# Nanobody substitutions at a TRAM domain interface

The target was a TRAM domain-containing protein from a Candidatus Rokubacteria bacterium: MGTEAVHREGHVPARAITGRSRRLRALGHRKNLAFRQRLLGTAQEVLVLGTRDRVTGRLTGLTGNYVDVTFDGPDTLIGRLAMVRITAVHAKATDGERMP

The starting binder was a 120-residue nanobody (VHH): QVQLQESGGGLVQAGGSLRLSCAASGRTSSLKLMAWFRQTPGKEREFVAAITWSTGNALYADSVKGRLTISRGNAKNTVSLQMNVLKPDDTAVYYCAASERLNLLEPDYWGQGTQVTVSS

In silico complex, binder last:
């Protein structure tokens, strides 16, 4: 009677989400490559998020169009608005440079 | 544990105004930001506006700049969204969100939503 192997290594069981998650994911529409390429060279206002990019160690800012932009800057920018210039657009990343 | 409750939704004619409010209750002292998102049926949710709790810095979606204003409310642990010059395209369920971290990509808490309907 139901003595199956129930070990589920390394995953969040789909059934465990019933009644526990009170978050809606904000991973909504992500702007495609063509949209982001049109931003190249432009100045964008971003809200600087509280975590750094895992690969580059750079800050991440979020534009009003929900584009995340990585750029170099000090921790003192976290939680503040900053202006960044979009310097490169890649398949899965958008890079910027803080404007003084 | 934080609970968020939206209010102020309703039916309004195009060109009209509404003011949404979101009240946070529970262990609110660790909140770092609050935000509004909206969603129409069949589409993914859309960022509208966010405000940092301590500094009052606000970020807006380009589609709403100049028409919608997020602000910290006079009441403790509230934010408002003043919505002016409403268009039928603004019709959606509006969700309040909050985070204990500065993270708009995965907010920690969500409200149940309030319907805004803009008729032409």

Residues are numbered sequentially along each chain, not by an antibody scheme. Every structure and effect on binding described here was computed rather than measured.

## The site

The site centred on target strands carrying Leu47, Leu62 and Tyr66, with the charged Glu45, Asp68 and Arg80 nearby. Target loops contributed Leu49, Gly50, Asn65 and Gly79, and a helical stretch added Arg22 and Arg25.

In the starting binder, Thr52 and Leu59 of the CDR2 loop lay against target Leu47. In CDR3, Leu102 formed a backbone hydrogen bond with target Gly50, while Leu104 and Leu105 covered target Leu62. Each design was made from the best binder so far, called the baseline, and compared with it.

## CDR2 beside target Leu47 and Arg80

Computationally, the binder carrying phenylalanine in place of Leu59 bound less well than the baseline. Leucine had rested against target Leu47, Thr63 and Gly64, whereas the variant could not be placed reliably on the target. The larger, rigid ring may have fitted poorly in a space that suited a branched aliphatic chain. Leu59 was kept.

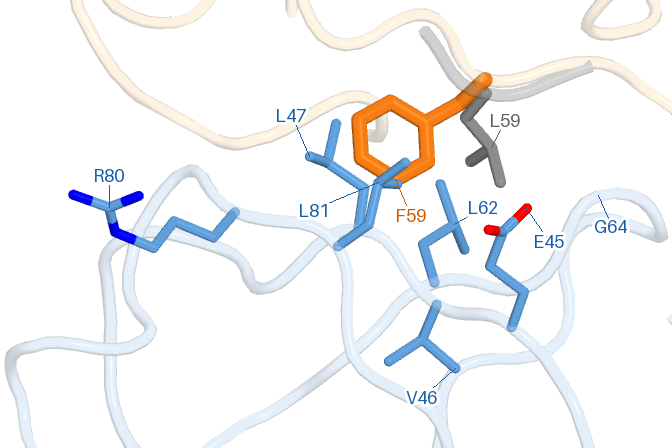
Phenylalanine in place of Leu59, overlaid on the earlier pose, with the old side chain gray, the new one orange and target residues, including Leu47, Leu62 and Gly64, blue. Throughout, dashed lines are the polar contacts of just the one model drawn; the discussion ignores those that don't recur across predictions.

The next design had phenylalanine in place of Asn57, and the predicted verdict was strongly destabilizing for binding. Asparagine had only grazed target Gly79, Arg80 and Leu81, and with phenylalanine no dependable complex emerged. A lightly used position need not have room for an aromatic ring, and crowding was a possible cause here. The baseline stood.

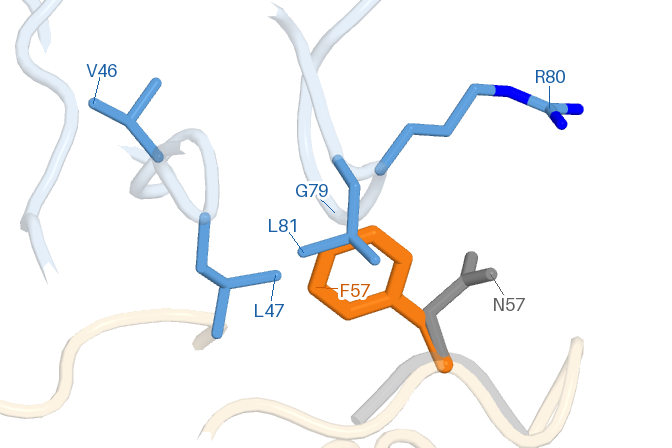
Phenylalanine in place of Asn57, overlaid on the earlier pose beside target Gly79, Arg80 and Leu81.

## CDR3 over target Leu49, Leu62 and Asp68

Proline in place of Leu105 left predicted affinity about unchanged. Leucine had touched target Leu49, Leu62 and Tyr66, while proline reached only Leu62. Losing that packing at so little cost suggested that the leucine had contributed little overall. The substitution was not carried forward.

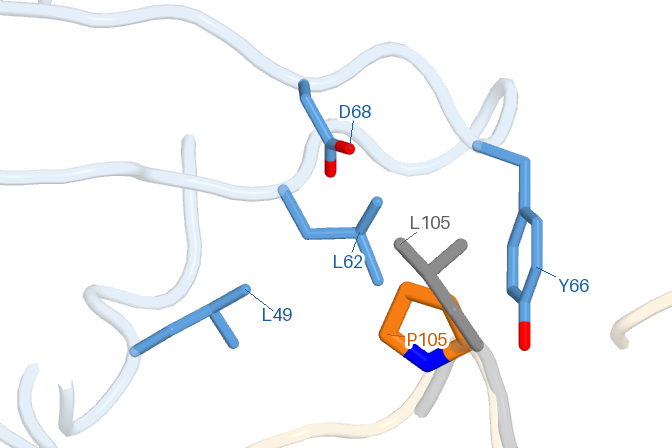
Proline in place of Leu105, with the old binder overlaid on the new pose, near target Leu49, Leu62 and Tyr66.

With isoleucine in place of Leu102, aspartate in place of Asn103 and lysine in place of Leu105, the binder was predicted to bind more tightly. Ile102 preserved the backbone hydrogen bond with target Gly50 and the packing on Gly79, though not on Ile78. Asp103 brushed target Leu49, where asparagine had made no lasting contact. Lys105 exchanged the leucine's hydrophobic contacts for a salt bridge with target Asp68. That charge pair was a plausible source of the gain, but this design did not separate the substitutions. All three entered the baseline.

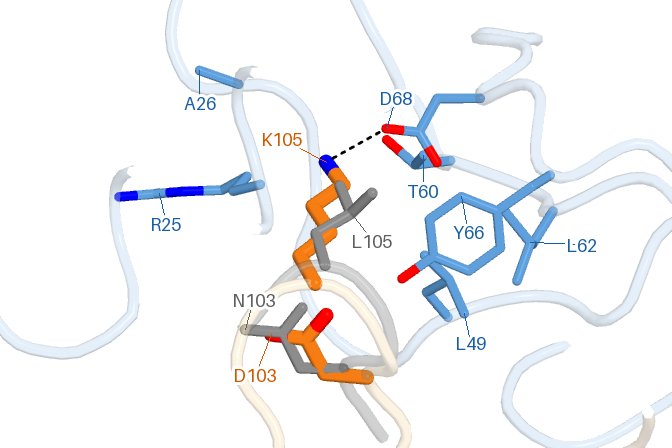
Lysine in place of Leu105 and aspartate in place of Asn103, with target Leu49, Leu62, Tyr66 and Asp68.

## CDR2 and CDR3 across the target strands

On this new baseline, the binder carrying phenylalanine in place of Leu59 was computed to bind far less well. Leucine's contacts with target Leu47, Thr63 and Gly64 again gave way to an uncertain placement. The altered CDR3 had apparently not made the ring any easier to accommodate, and leucine stayed.

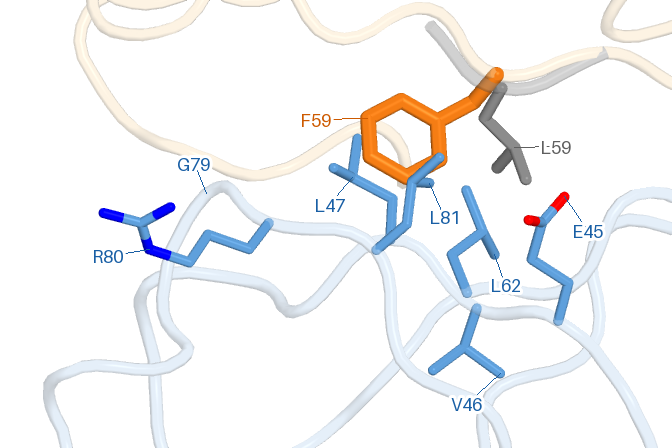
Phenylalanine in place of Leu59, overlaid on the baseline pose near target Glu45, Leu47 and Leu62.

For isoleucine in place of Ser99, the modelled effect on binding was strongly destabilizing. Neither residue made steady contact with the target. Elsewhere, binder Thr52 lost its packing on target Leu47 and Gly79, while binder Leu33 and Leu104 came against Leu47. The bulkier side chain may have rearranged the loops from within, though direct contacts did not explain the loss. Ser99 was retained.

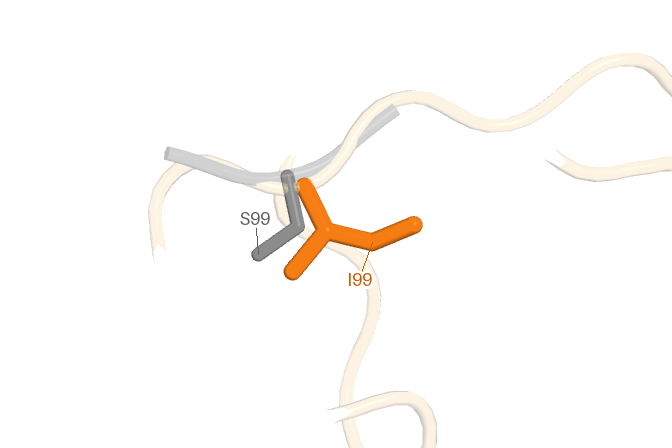
Isoleucine in place of Ser99, with the old binder overlaid on the new pose and no target residue near enough to draw.

Arginine in place of Pro107 kept computed affinity about where it was. Proline had been in marginal contact with target Ser21, and arginine formed a hydrogen bond to target Tyr66 in a shifted pose. An exposed hydrogen bond competes with water, which may be why it brought no clear benefit. The baseline was unchanged.

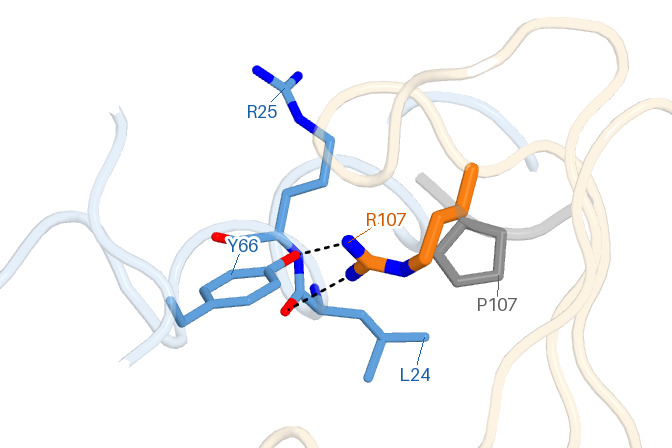
Arginine in place of Pro107, with target Leu24, Arg25 and Tyr66.

Once phenylalanine was put in place of Lys105, the binder was predicted to hold the target more loosely. The pose moved, the ring lay against target Leu49, Leu62, Tyr66 and Asp68, and binder Ile102 gained contact with Leu49. However, the salt bridge to Asp68 was gone. This single substitution suggested that pairing the target's carboxylate was worth more than broader hydrophobic coverage, and Lys105 stayed.

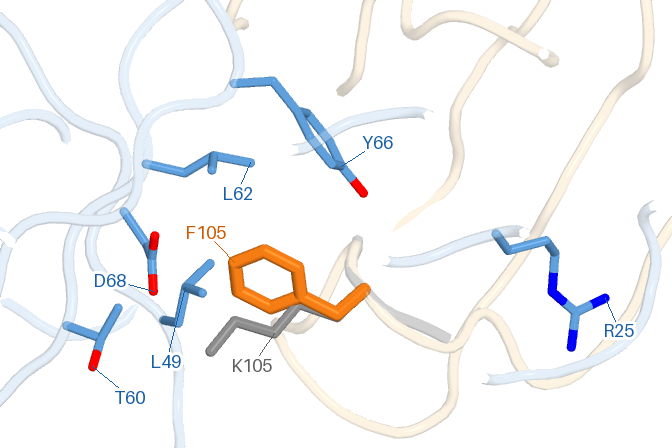
Phenylalanine in place of Lys105, with target Leu49, Leu62, Tyr66 and Asp68.

## CDR2 around target Leu47 and Gly79

Computationally, threonine in place of Leu59 compared very unfavorably with the baseline. Leucine's packing on target Leu47, Thr63 and Gly64 was not replaced by any well-defined binding arrangement. Threonine is shorter and partly polar, so it probably covered that surface less effectively. It was not kept.

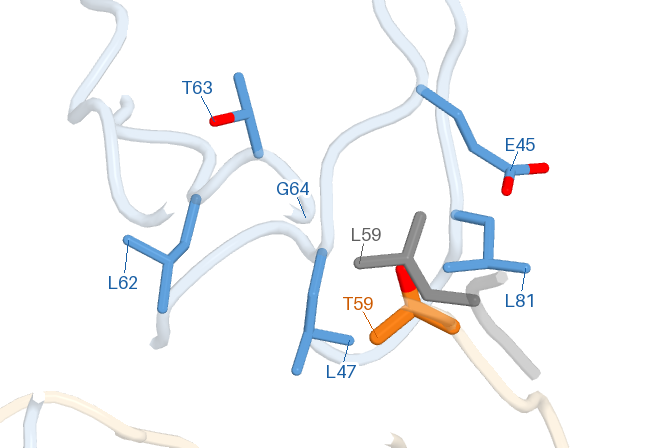
Threonine in place of Leu59, with target Leu47, Leu62, Thr63 and Gly64.

The design with tryptophan in place of Thr52 came out as strongly destabilizing for predicted binding. Threonine had sat against target Leu47 and Gly79, but the variant had no trustworthy pose. Packing on a glycine means approaching the target's backbone closely, which probably left too little room for an indole ring. The design was set aside.

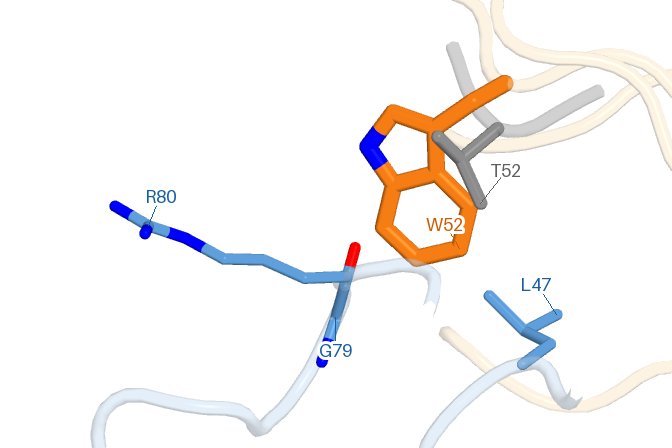
Tryptophan in place of Thr52, with target Leu47, Gly79 and Arg80.

Valine in place of Thr52 raised predicted affinity. The pose shifted, but valine met the same target residues, Leu47 and Gly79. It has nearly the shape of threonine, with a methyl group where the hydroxyl was, so it probably preserved the fit while avoiding the cost of burying a polar group against leucine. Val52 joined the baseline.

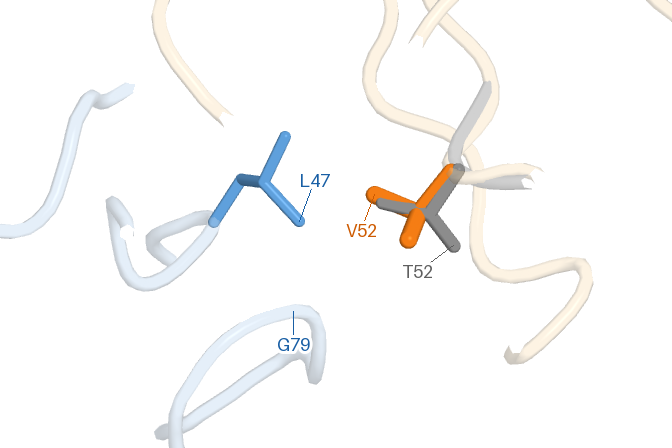
Valine in place of Thr52, with the old binder overlaid on the new pose, beside target Leu47 and Gly79.

With glutamine in place of Val52, the binder was expected to bind much more loosely. Valine's seat on target Leu47 and Gly79 gave way to an unreliable model of the complex. Glutamine is both longer and more polar, so the result fitted a preference for a compact, nonpolar residue. Val52 remained.

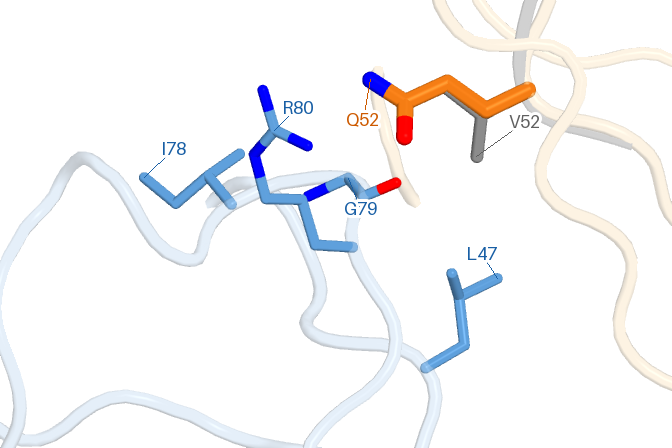
Glutamine in place of Val52, overlaid on the earlier pose near target Leu47, Ile78 and Gly79.

The binder carrying isoleucine in place of Leu33, valine in place of Ala58 and threonine in place of Leu59 was computed to bind far less well than the baseline. Position 33, in CDR1, still only skimmed target Leu47, as position 58 did target Leu81. Leu59 had by now been packing on target Leu47, Leu62 and Thr63, and threonine kept only Leu47.

In the shifted pose, binder Asn57 left target Arg80, and binder Lys65 lost its salt bridge with target Glu45. New contacts from binder Phe37 and Lys105 to target Ala26, and from binder Glu106 to target Arg25, did not compensate. Thr59 was the likeliest cause, given its earlier result alone, though the others could have contributed. None was kept.

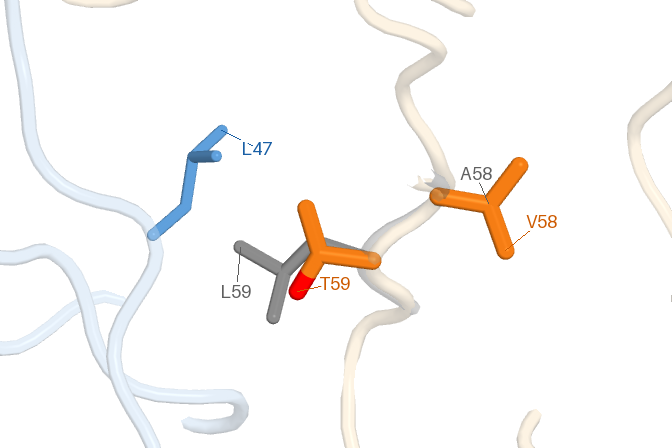
Threonine in place of Leu59 and valine in place of Ala58, with the old binder overlaid on the new pose, near target Leu47.

For serine in place of Leu59, the predicted verdict was a large loss of binding. Leucine had covered target Leu47, Leu62 and Thr63, whereas serine scarcely reached Leu47 and Leu81. The pose moved, again separating binder Asn57 from target Arg80 and binder Lys65 from target Glu45. Together with the phenylalanine and threonine results, this implied that both the shape and the hydrophobicity of leucine mattered. The baseline stood.

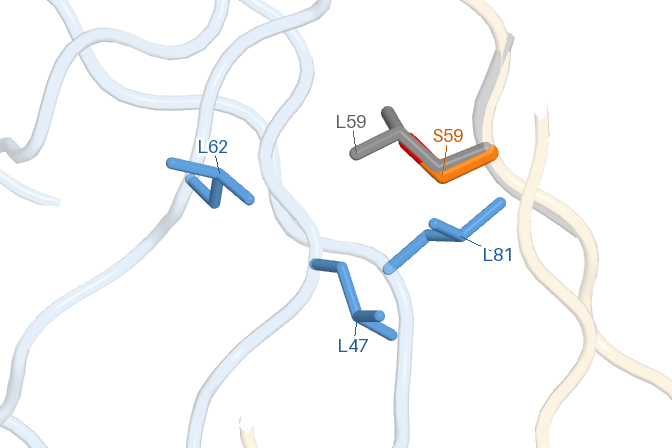
Serine in place of Leu59, with the old binder overlaid on the new pose, near target Leu47, Leu62 and Leu81.

## The CDR3 backbone at target Tyr66 and Gly50

Proline in place of Leu104 increased modelled affinity. Like leucine, it lay against target Leu62 and made a hydrogen bond from its backbone to target Tyr66. The pose adjusted, and binder Lys105 gained packing on target Leu62 and Asp68. Proline restricts backbone rotation, so it may have held the loop in a shape that seated the neighboring lysine better. Pro104 was carried forward.

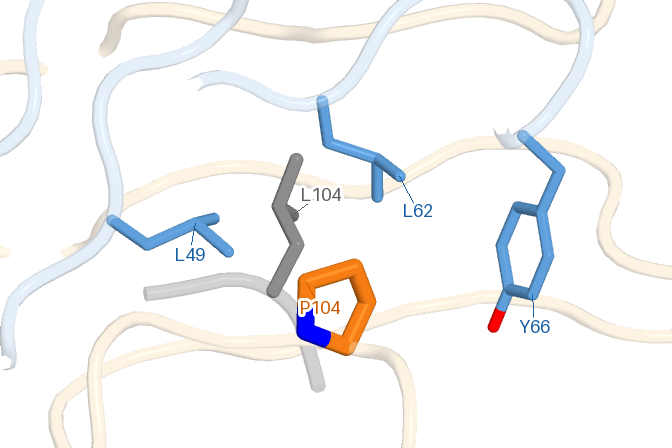
Proline in place of Leu104, with target Leu49, Leu62 and Tyr66.

With valine in place of Ile102, the binder was predicted to bind much as before. The pose shifted and the shorter side chain lost its packing on target Gly79, but the backbone hydrogen bond with target Gly50 survived. That bond may have mattered more than the extra side-chain contact. The baseline kept Ile102.

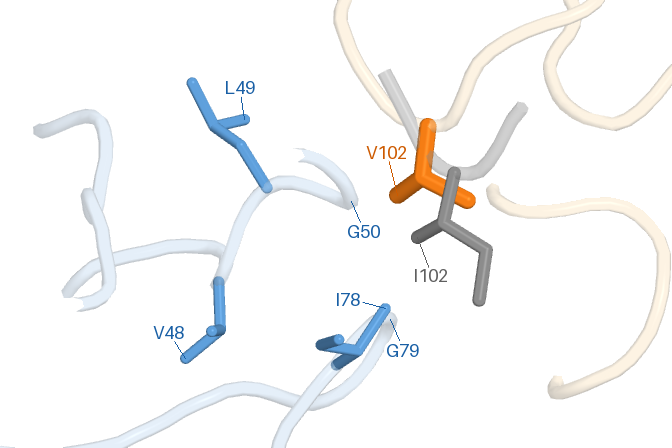
Valine in place of Ile102, with target Leu49, Gly50 and Gly79.

## The loops between target Asp68 and Arg80

Computationally, the binder carrying leucine in place of Val52, tyrosine in place of Asn57 and methionine in place of Lys105 bound far less well than the baseline. Leu52 still met target Leu47 and Gly79, and Tyr57 still met target Arg80. Met105 lay against target Leu24 and Leu62, without lysine's packing on Tyr66 or its salt bridge to Asp68.

As the pose moved, the hydrogen bonds from binder Thr55 to target Gly79 and from binder Pro104 to target Tyr66 disappeared, as did binder Leu59's contact with target Thr63. Binder Pro104 and Trp110 gained packing on target Leu47 and Leu24, respectively. Both the lost charge and the added CDR2 bulk could have contributed, and none of the substitutions was kept.

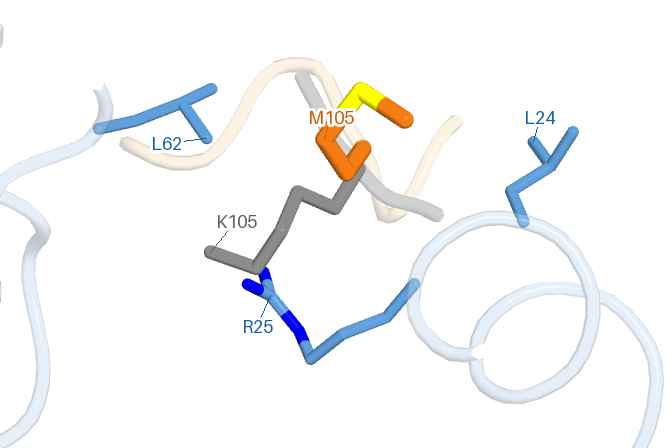
Methionine in place of Lys105, with the old binder overlaid on the new pose, near target Leu24, Arg25 and Leu62.

Another design combined isoleucine in place of Ser99, leucine in place of Ile102 and leucine in place of Lys105, and its predicted effect on binding was strongly destabilizing. Position 99 still had no steady target contact, and Leu102 kept the contacts with target Gly50 and Gly79. Leu105 touched target Arg23 and Leu62 but could not pair with Asp68. The shifted binder also lost the hydrogen bonds made by its Thr55 and Pro104, and its Asn57 left target Arg80. Ile99 and an uncharged residue at 105 had each been unfavorable alone, so either or both could have been responsible. The baseline was retained.

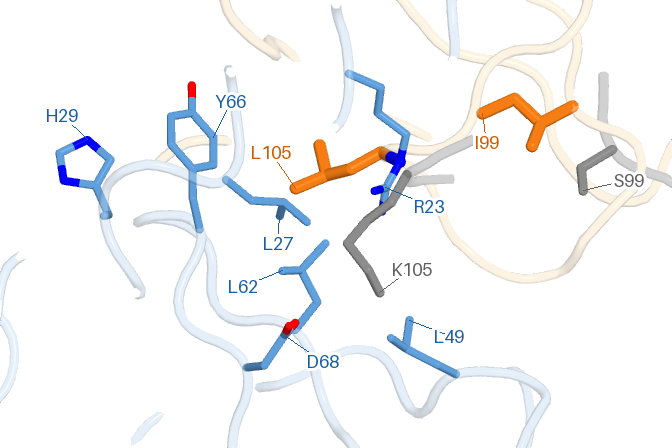
Leucine in place of Lys105 and isoleucine in place of Ser99, with target Arg23, Leu62, Tyr66 and Asp68.

Serine in place of Asn57, threonine in place of Ala58 and leucine in place of Ile102 together lowered predicted affinity sharply. Ser57 gave up target Arg80 for a faint contact with Leu49, and Thr58 lost alanine's light touch on target Leu81. In the altered pose, Leu102 lay on target Leu47, Leu62 and Tyr66, without the backbone bond to Gly50. Binder Asp62 and Lys105 also lost packing on target Gly64 and Asp68, respectively. Leu102 had supported the Gly50 bond in earlier designs, so the CDR2 substitutions or the combination may have displaced it. None was adopted.

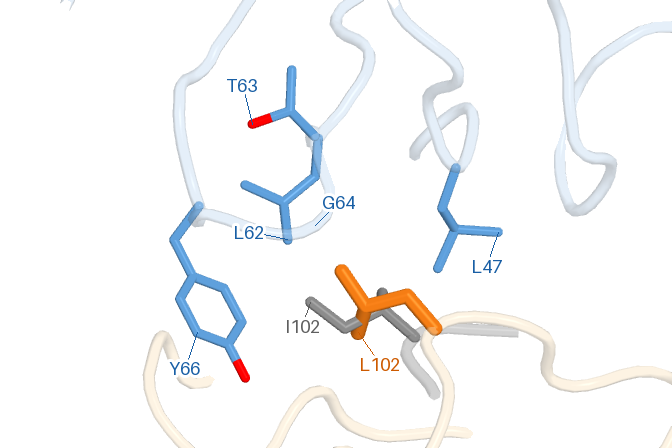
Leucine in place of Ile102, with the old binder overlaid on the new pose, near target Leu47, Leu62 and Tyr66.

## The whole interface

The best design overall carried Val52, Ile102, Asp103, Pro104 and Lys105. It was predicted to bind far better than the starting nanobody, and its interface was modelled with confidence.

Its sequence was: QVQLQESGGGLVQAGGSLRLSCAASGRTSSLKLMAWFRQTPGKEREFVAAIVWSTGNALYADSVKGRLTISRGNAKNTVSLQMNVLKPDDTAVYYCAASERIDPKEPDYWGQGTQVTVSS

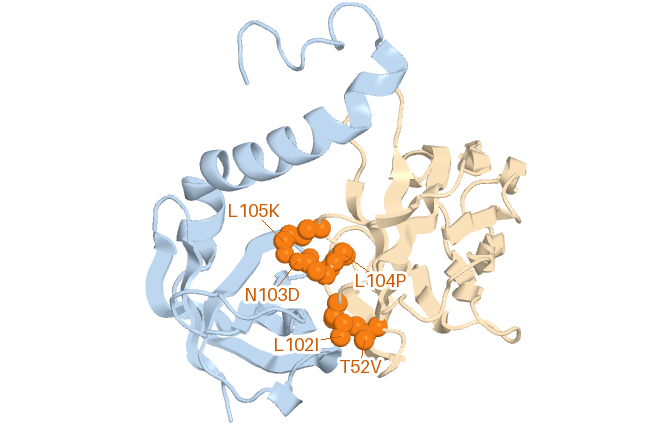
The whole final complex, with the target pale blue, the binder pale orange and the side chains that differ from the start as orange spheres.

In CDR2, the predictions favored closely sized aliphatic side chains against target Leu47: valine at binder position 52 and leucine at 59. Around them, the final binder placed Thr55 and Asn57 at target Gly79 and Arg80. Its framework added Phe47 on target Tyr66, Asp62 at target Gly64 and Asn65, and Lys65 paired with target Glu45, although these framework positions were never varied.

In CDR3, the predictions favored isoleucine or valine at 102 with its backbone bonded to target Gly50, proline at 104 against target Leu62 and Tyr66, and a positively charged lysine at 105 paired with target Asp68. Binder Asp103 rested on target Leu49 but was never tested alone.

The substitutions to avoid, on these predictions, were aromatic rings at binder positions 52, 57 and 59, a long polar side chain at 52, small polar ones at 59, isoleucine at 99, and exchanging the charge at 105 for hydrophobic contact.